# A nanobody against a bacterial glutaredoxin domain, mutation by mutation

The target was a bacterial glutaredoxin domain-containing protein, possibly one domain of a longer chain. The site consisted mainly of one face of a helix and the loop that follows it.

Target sequence: MKHIIVYVKTGCPWCIGVTNLLKEKGVAHEERNVTQNKAFMDEMVQKSGQSKAPTLDIDGHILADSDKEQVAAYLGL

Starting nanobody (VHH): QLQLVESGGGLVQAGGSMRLSCAASRNDDILWIGWHRQAPGKQRELVAKIFRGIPNYADSVKGRFTISRDNTKNTVYLQMNSLKVEDTAVYYCAAVLDYDYEEYWGQGTQVTVSS

The predicted pose of the binder on its target:
Amino acid sequence: MKHIIVYVKTGCPWCIGVTNLLKEKGVAHEERNVTQNKAFMDEMVQKSGQSKAPTLDIDGHILADSDKEQVAAYLGL
Amino acid sequence: QLQLVESGGGLVQAGGSMRLSCAASRNDDILWIGWHRQAPGKQRELVAKIFRGIPNYADSVKGRFTISRDNTKNTVYLQMNSLKVEDTAVYYCAAVLDYDYEEYWGQGTQVTVSS
């Protein structure tokens, strides 16, 4: 079982696309909203060097500034 | 706002060394500054960074590359030793500012490692 963190921003359409994909495919994940939590924003920046969402941490592999197609391709969905 | 200008790229033989520089137009409020690279046909990957003053490296470059920052010159350096053909890429300097989280990117500098 993979450990997946999805960093999201409030109202972000690409974030919604990614989280819906993961839910539809039954992929467990944790969402961390960076819009109202500076500590989560700092985590996303530390890991990715970017401030754009969605960003995923998949067992330590970082997919920054991603969309549902990139996430599906990485995960083999 | 913040301007980043890379220099130091070029052609080098495998096993050689090269130093990249990234001159920043200012040095305050930088949360993250570092280097990404993108090889032909590959996704851009993080190489080395300084986050809140603490350096960190991708596994593929640990022990070979060193990132450092000279605040008196507003410049970040990437010292690349024991270069491999696999290190061939365009290297981008990037920074994120603390208070607004705006991203800034350099134009990129080509590093080519020949066997």

All structures and binding outcomes here were computed rather than measured. Residues are numbered sequentially along each chain, without an antibody numbering scheme. Each mutant was made from, and compared with, the best design so far, called the reference.

## CDR2 and CDR3 across the helix and loop

The first mutant carried R52Y in CDR2. In the starting design, binder R52 formed a salt bridge with target D42 while lying near the like-charged target K38. The predicted consequence for complex formation was a large loss. The mutant could not be placed on the target with confidence, so it had no new contacts to interpret. Tyrosine removed the positive charge, and losing the salt bridge probably cost more than any relief from repulsion returned.

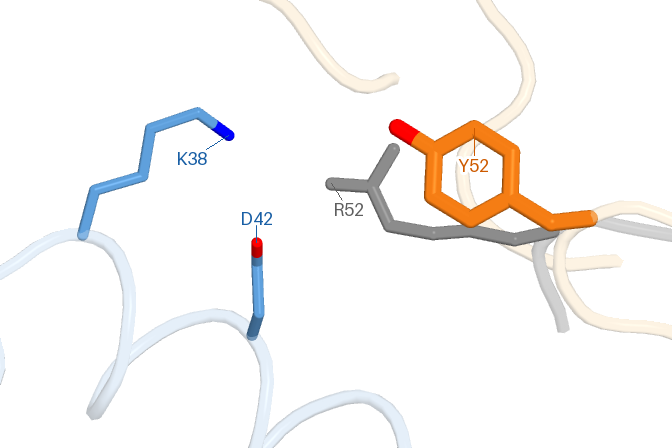
R52Y laid onto the reference pose near target K38 and D42, with the old side chain gray, the new one orange and target residues blue. Dashes in these pictures mark polar contacts in a single prediction; only those that persist from model to model count as bonds in the text.

E103R reversed a charge in CDR3. The glutamate had rested against the target loop at Q50, S51 and K52, hydrogen bonding to the S51 side chain and the backbone of S51 and K52. Following this mutation, the target was predicted to be bound far worse than by the reference. No reliable pose emerged. Arginine cannot stand in for a carboxylate as a hydrogen bond acceptor, and it may also have been repelled by target K52.

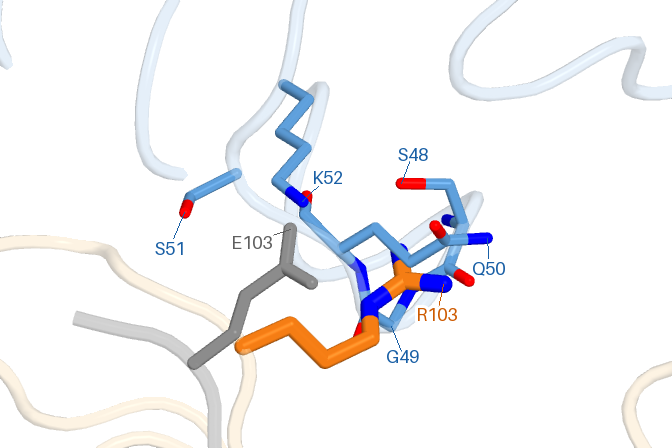
E103R laid onto the reference pose beside target Q50, S51 and K52.

The next mutant combined Y101R and E103T, both in CDR3. While E103 held the loop, binder Y101 had hydrogen bonded to target K38 and D42, covered M41 and V45, and reached S51 through a backbone hydrogen bond. With the pair swapped in, the nanobody ended up a much weaker predicted binder, with no dependable placement. Helix and loop contacts may both have suffered, but the two effects could not be separated.

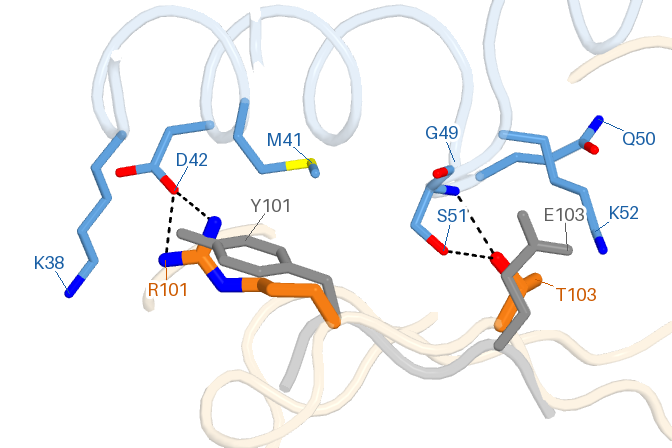
Y101R and E103T with target K38, M41, D42 and the G49 to K52 loop.

Y101E changed that tyrosine alone, replacing the ring over target M41 and V45 with an acid. The computed effect on complex formation was a heavy loss, and the binding geometry was left unresolved. Glutamate might have paired with target K38, but it offered little nonpolar surface and would likely have sat uncomfortably near target D42.

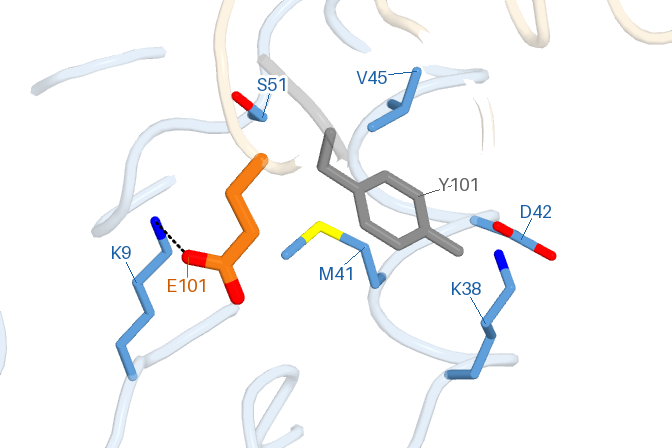
Y101E among target K38, M41, D42, V45 and S51.

## Side chains around target D42, V45 and Q46

F51H altered the CDR2 phenylalanine that lay against target D42 and Q46. After this change, the target was expected to be held far less well than by the reference. No trustworthy complex was obtained. Histidine is aromatic too, but smaller and more polar, so the position seemed to need more than just a flat ring.

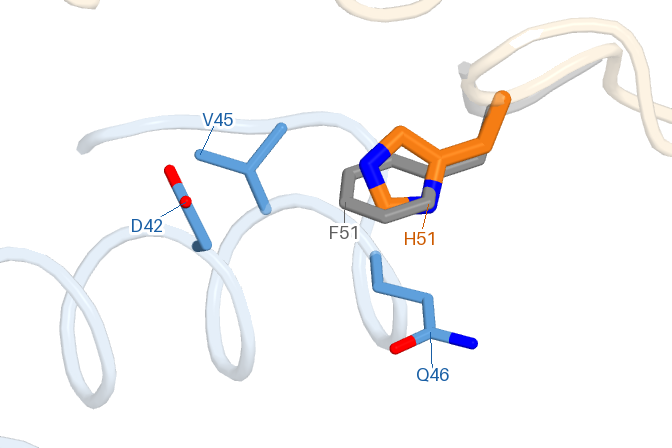
F51H laid onto the reference pose next to target D42, V45 and Q46.

V96Y enlarged a CDR3 residue that had touched target V45. Swapping it in left the nanobody a far weaker binder in the prediction, without a well-defined pose. A plausible explanation was crowding, since a tyrosine in a space suited to valine could keep the surrounding surfaces apart.

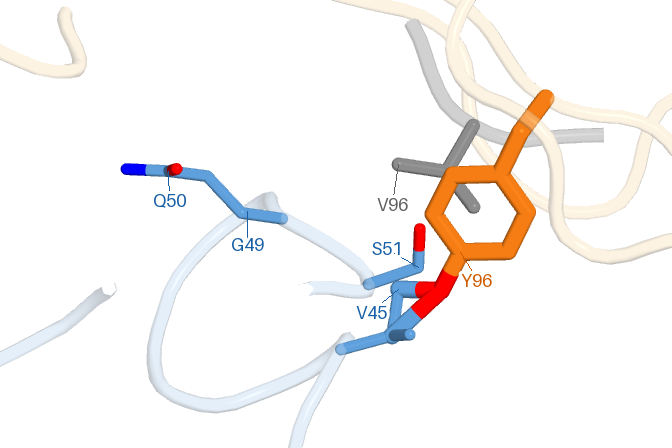
V96Y with target V45, G49, Q50 and S51.

L31F and F51S came together. Binder L31, in CDR1, had leaned on target V45, and F51 on target D42 and Q46. The predicted result for the complex was a large loss, with no convincing arrangement of the partners. Serine gave up most of the packing surface at position 51, and phenylalanine may have been too bulky at 31, though either could have dominated.

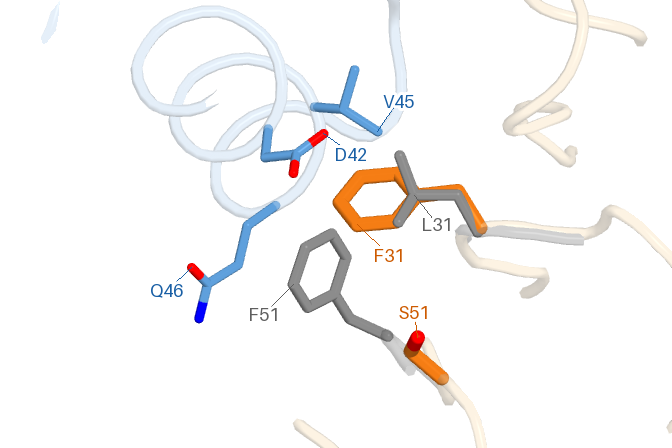
L31F and F51S laid onto the reference pose by target D42, V45 and Q46.

F51V with R52K changed both the ring against target D42 and Q46 and the arginine paired with D42. Following these mutations, the target was predicted to be bound worse than by the reference, a plain drop but smaller than the earlier ones. The pose was again uncertain. Keeping a hydrophobic residue beside a positive one may have softened the loss, although valine covers less surface than phenylalanine and lysine lacks arginine's broad hydrogen bonding head.

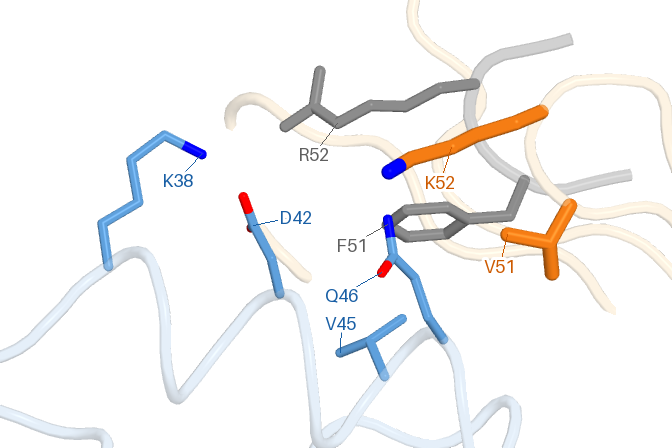
F51V and R52K with target K38, D42, V45 and Q46.

R52H and E103R together replaced the binder's partner for target D42 and its acid against the Q50 to K52 loop. With both in place, the nanobody came out a much weaker predicted binder and could not be positioned reliably. E103R had already been very costly by itself, so this mutant said little about histidine at 52.

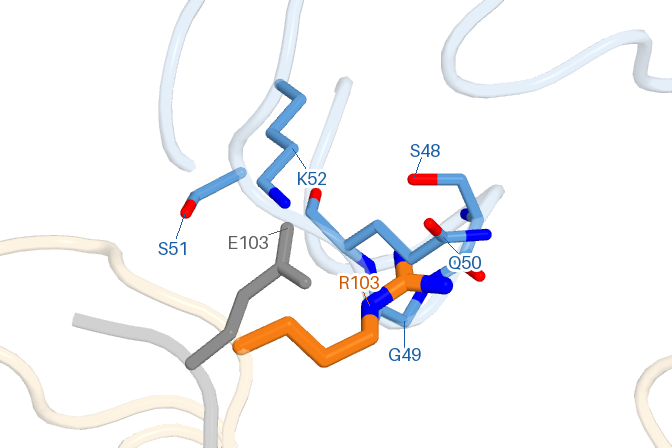
E103R from the double mutant, laid onto the reference pose near target S48 to K52.

Y101I put an aliphatic side chain where tyrosine had covered target M41 and V45 and hydrogen bonded to K38 and D42. For complex formation, the computed consequence was a severe loss. No credible pose was available to inspect. Taken with Y101E, this suggested that neither a polar nor a greasy side chain was sufficient, and that tyrosine suited the site by combining a ring with a hydroxyl.

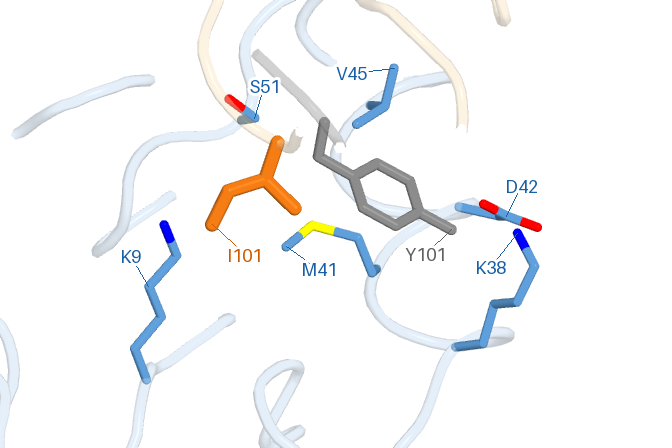
Y101I laid onto the reference pose among target K38, M41, D42 and V45.

R52L exchanged the arginine bridging to target D42 for an uncharged, branched residue. After the exchange, the target was expected to be bound far more weakly than by the reference, and the nanobody's orientation was unclear. Leucine, like tyrosine, cannot pair charges with an aspartate, which strengthened the inference that the salt bridge mattered.

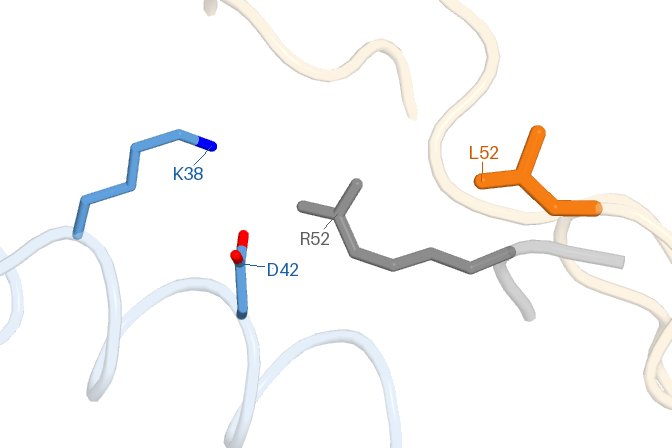
R52L laid onto the reference pose near target K38 and D42.

L31V and F51N shortened the binder side chains resting on target V45 and on D42 and Q46, respectively. Swapping them in produced a far weaker predicted binder with no settled pose. Less nonpolar cover over the helix was a likely cause, but position 31 was never changed alone, so its own tolerance remained unknown.

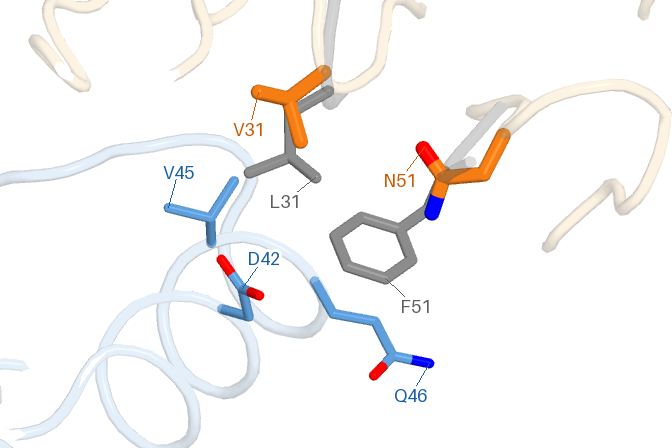
L31V and F51N laid onto the reference pose beside target D42, V45 and Q46.

F51Y added a hydroxyl to the ring lying against target D42 and Q46. The predicted consequence for the complex was a clear loss, so the starting design remained the reference. This time the contacts could be read: the tyrosine still touched target Q46, but it hydrogen bonded to the D42 backbone instead of packing against that residue. The new bond perhaps failed to repay the lost packing and the cost of stripping water from the hydroxyl.

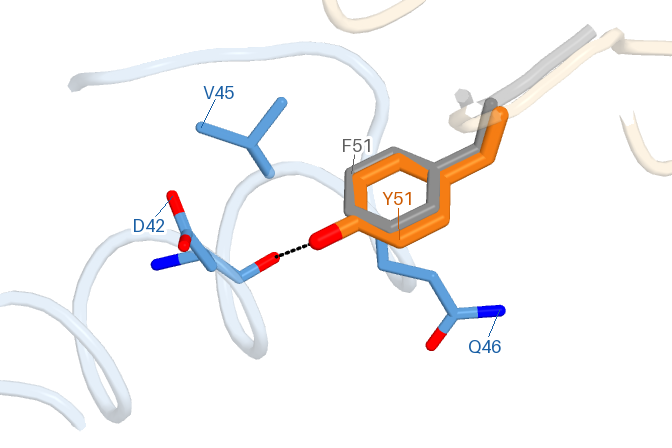
F51Y with target D42, V45 and Q46.

## CDR1, CDR2 and the contact with target S51

W32F in CDR1 was paired with E103D in CDR3. The tryptophan had hydrogen bonded to the backbone of target V45 and touched V45, Q46 and G49, while the glutamate lay along target Q50 to K52. Following these mutations, the target was predicted to be bound better than by the reference, and both were carried forward.

Binder F32 kept target V45 and G49 but gave up Q46 and the hydrogen bond. D103 kept its loop packing and its bonds to target S51, losing the one to the K52 backbone. Elsewhere, binder H36 now met target G49, binder F51 reached target V45, and binder V96 reached target Q50. The smaller side chains may have let the surfaces settle closer together, though this mutant could not show which mutation was responsible.

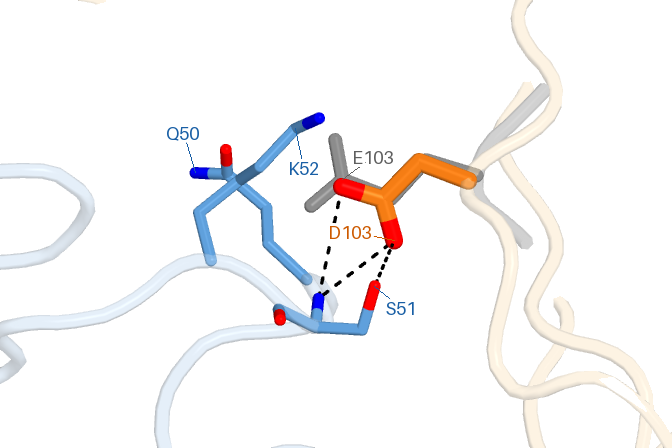
E103D beside target Q50, S51 and K52.

N56G removed a CDR2 side chain that had no persistent contact with the target. With glycine swapped in, the nanobody ended up a stronger predicted binder and became the new reference. G56 made no lasting contact either, so the contacts did not explain the gain. Glycine permits backbone angles that are difficult for other residues and might have relaxed CDR2, but that was only a guess.

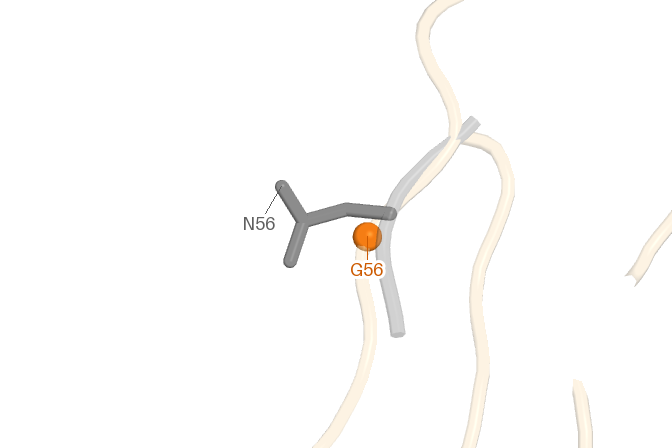
N56G, with no target residue near enough to be drawn.

F51R put a charged side chain in place of the ring that now spanned target D42, V45 and Q46. The computed outcome for complex formation was a large loss, and no pose could be trusted. Although target D42 offered an opposite charge, a flexible, strongly hydrated arginine was probably a poor substitute for a ring against V45.

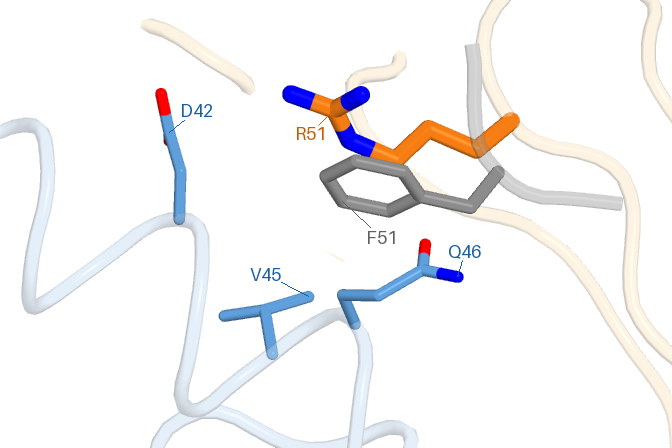
F51R with target D42, V45 and Q46.

## Binder positions 103 and 51

D103E returned to the starting residue at this position. In the reference, which now included G56, the aspartate touched target Q50 and S51, hydrogen bonded to the side chain and backbone of S51, and formed a salt bridge with target K52. After D103E, the target was expected to be bound better than by the reference, and the mutation was kept.

The glutamate preserved those hydrogen bonds and the salt bridge while its packing shifted from target S51 to K52, and binder Y101 stopped packing against target K38. The extra methylene may have allowed a more comfortable reach. The result also hinted that W32F had driven the earlier paired gain, although W32F was never tested alone.

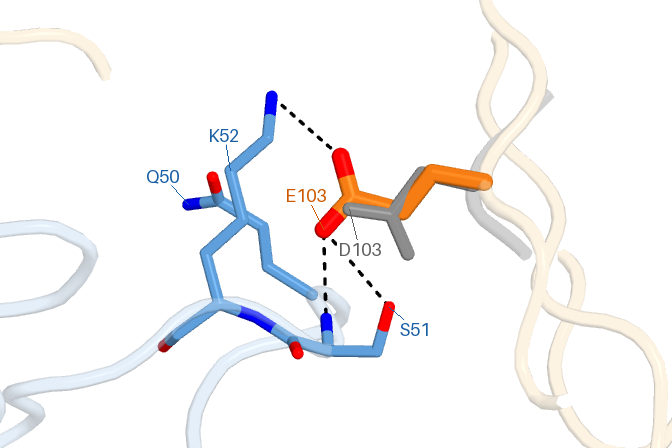
D103E against target Q50, S51 and K52.

E103Q replaced that glutamate, bonded to target S51 and paired with target K52, with a neutral amide of similar size. With it swapped in, the nanobody was predicted to bind about as well as the reference, which stayed unchanged. Q103 retained contact with target Q50 and the hydrogen bond to the S51 backbone, but lost the S51 side-chain bond and its hold on K52. Binder Y101 regained its packing against target K38. The negative charge therefore seemed dispensable in this background, provided a side chain of suitable length could still bond to the loop backbone.

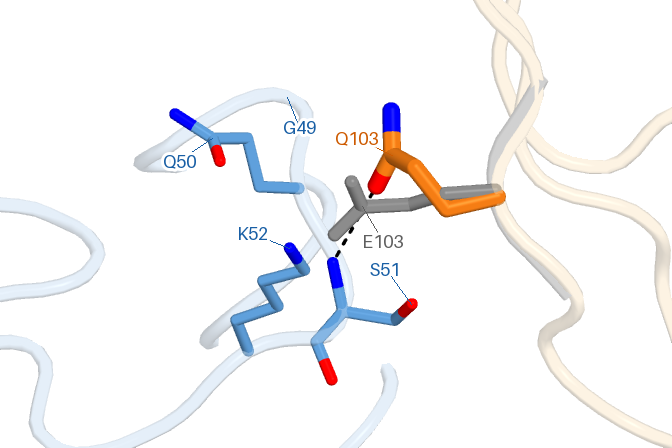
E103Q with target G49, Q50, S51 and K52.

F51Y was then made in the updated reference, where the phenylalanine covered target D42, V45 and Q46. Its predicted consequence for complex formation was a loss. The tyrosine touched only target Q46, without the backbone hydrogen bond seen earlier. In both backgrounds, the hydroxyl appeared to disturb how the ring sat on the helix.

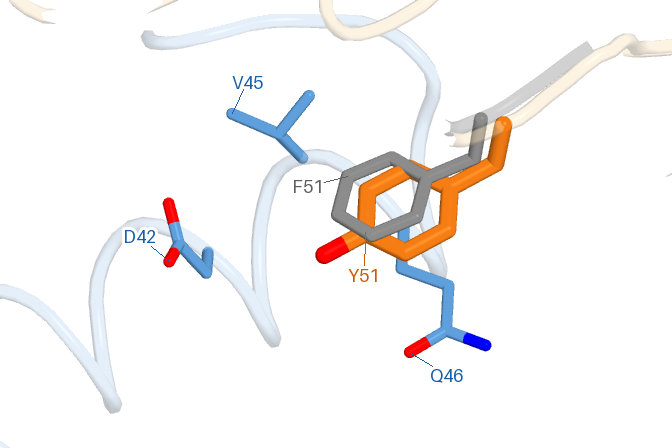
F51Y in the updated reference, next to target D42, V45 and Q46.

## The interface as a whole

The best design overall carried W32F and N56G, with glutamate back at position 103. Its predicted binding was far better than that of the starting design, and its modelled interface was of moderate confidence.

Final sequence: QLQLVESGGGLVQAGGSMRLSCAASRNDDILFIGWHRQAPGKQRELVAKIFRGIPGYADSVKGRFTISRDNTKNTVYLQMNSLKVEDTAVYYCAAVLDYDYEEYWGQGTQVTVSS

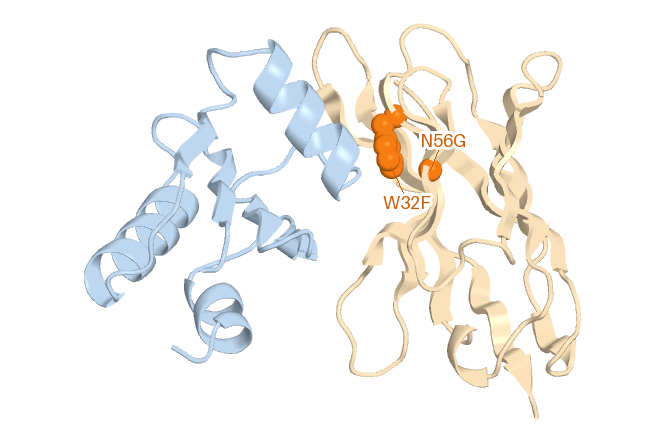
The whole final complex, with the target pale blue, the binder pale orange and the side chains that differ from the start as orange spheres.

The predictions favored a binder that surrounded target V45 with well-fitted nonpolar side chains: L31, F32, F51, V96 and the ring of Y101. Polar contacts flanked that patch, with binder R52 paired to target D42, Y101 hydrogen bonded to target K38 and D42, and binder K49 bonded to the backbone of target Q46. At the target loop, they favored glutamate or glutamine at binder position 103 to engage the S51 backbone. Framework residues H36, L46 and W105 lay against target S48 to Q50 but were never varied. Away from the contacts, glycine was preferred to asparagine at binder position 56.

The changes to avoid, according to the same predictions, were replacing F51 even with tyrosine, removing the positive charge at 52, putting a bulky ring at 96, giving up the tyrosine at 101, and placing arginine at 103.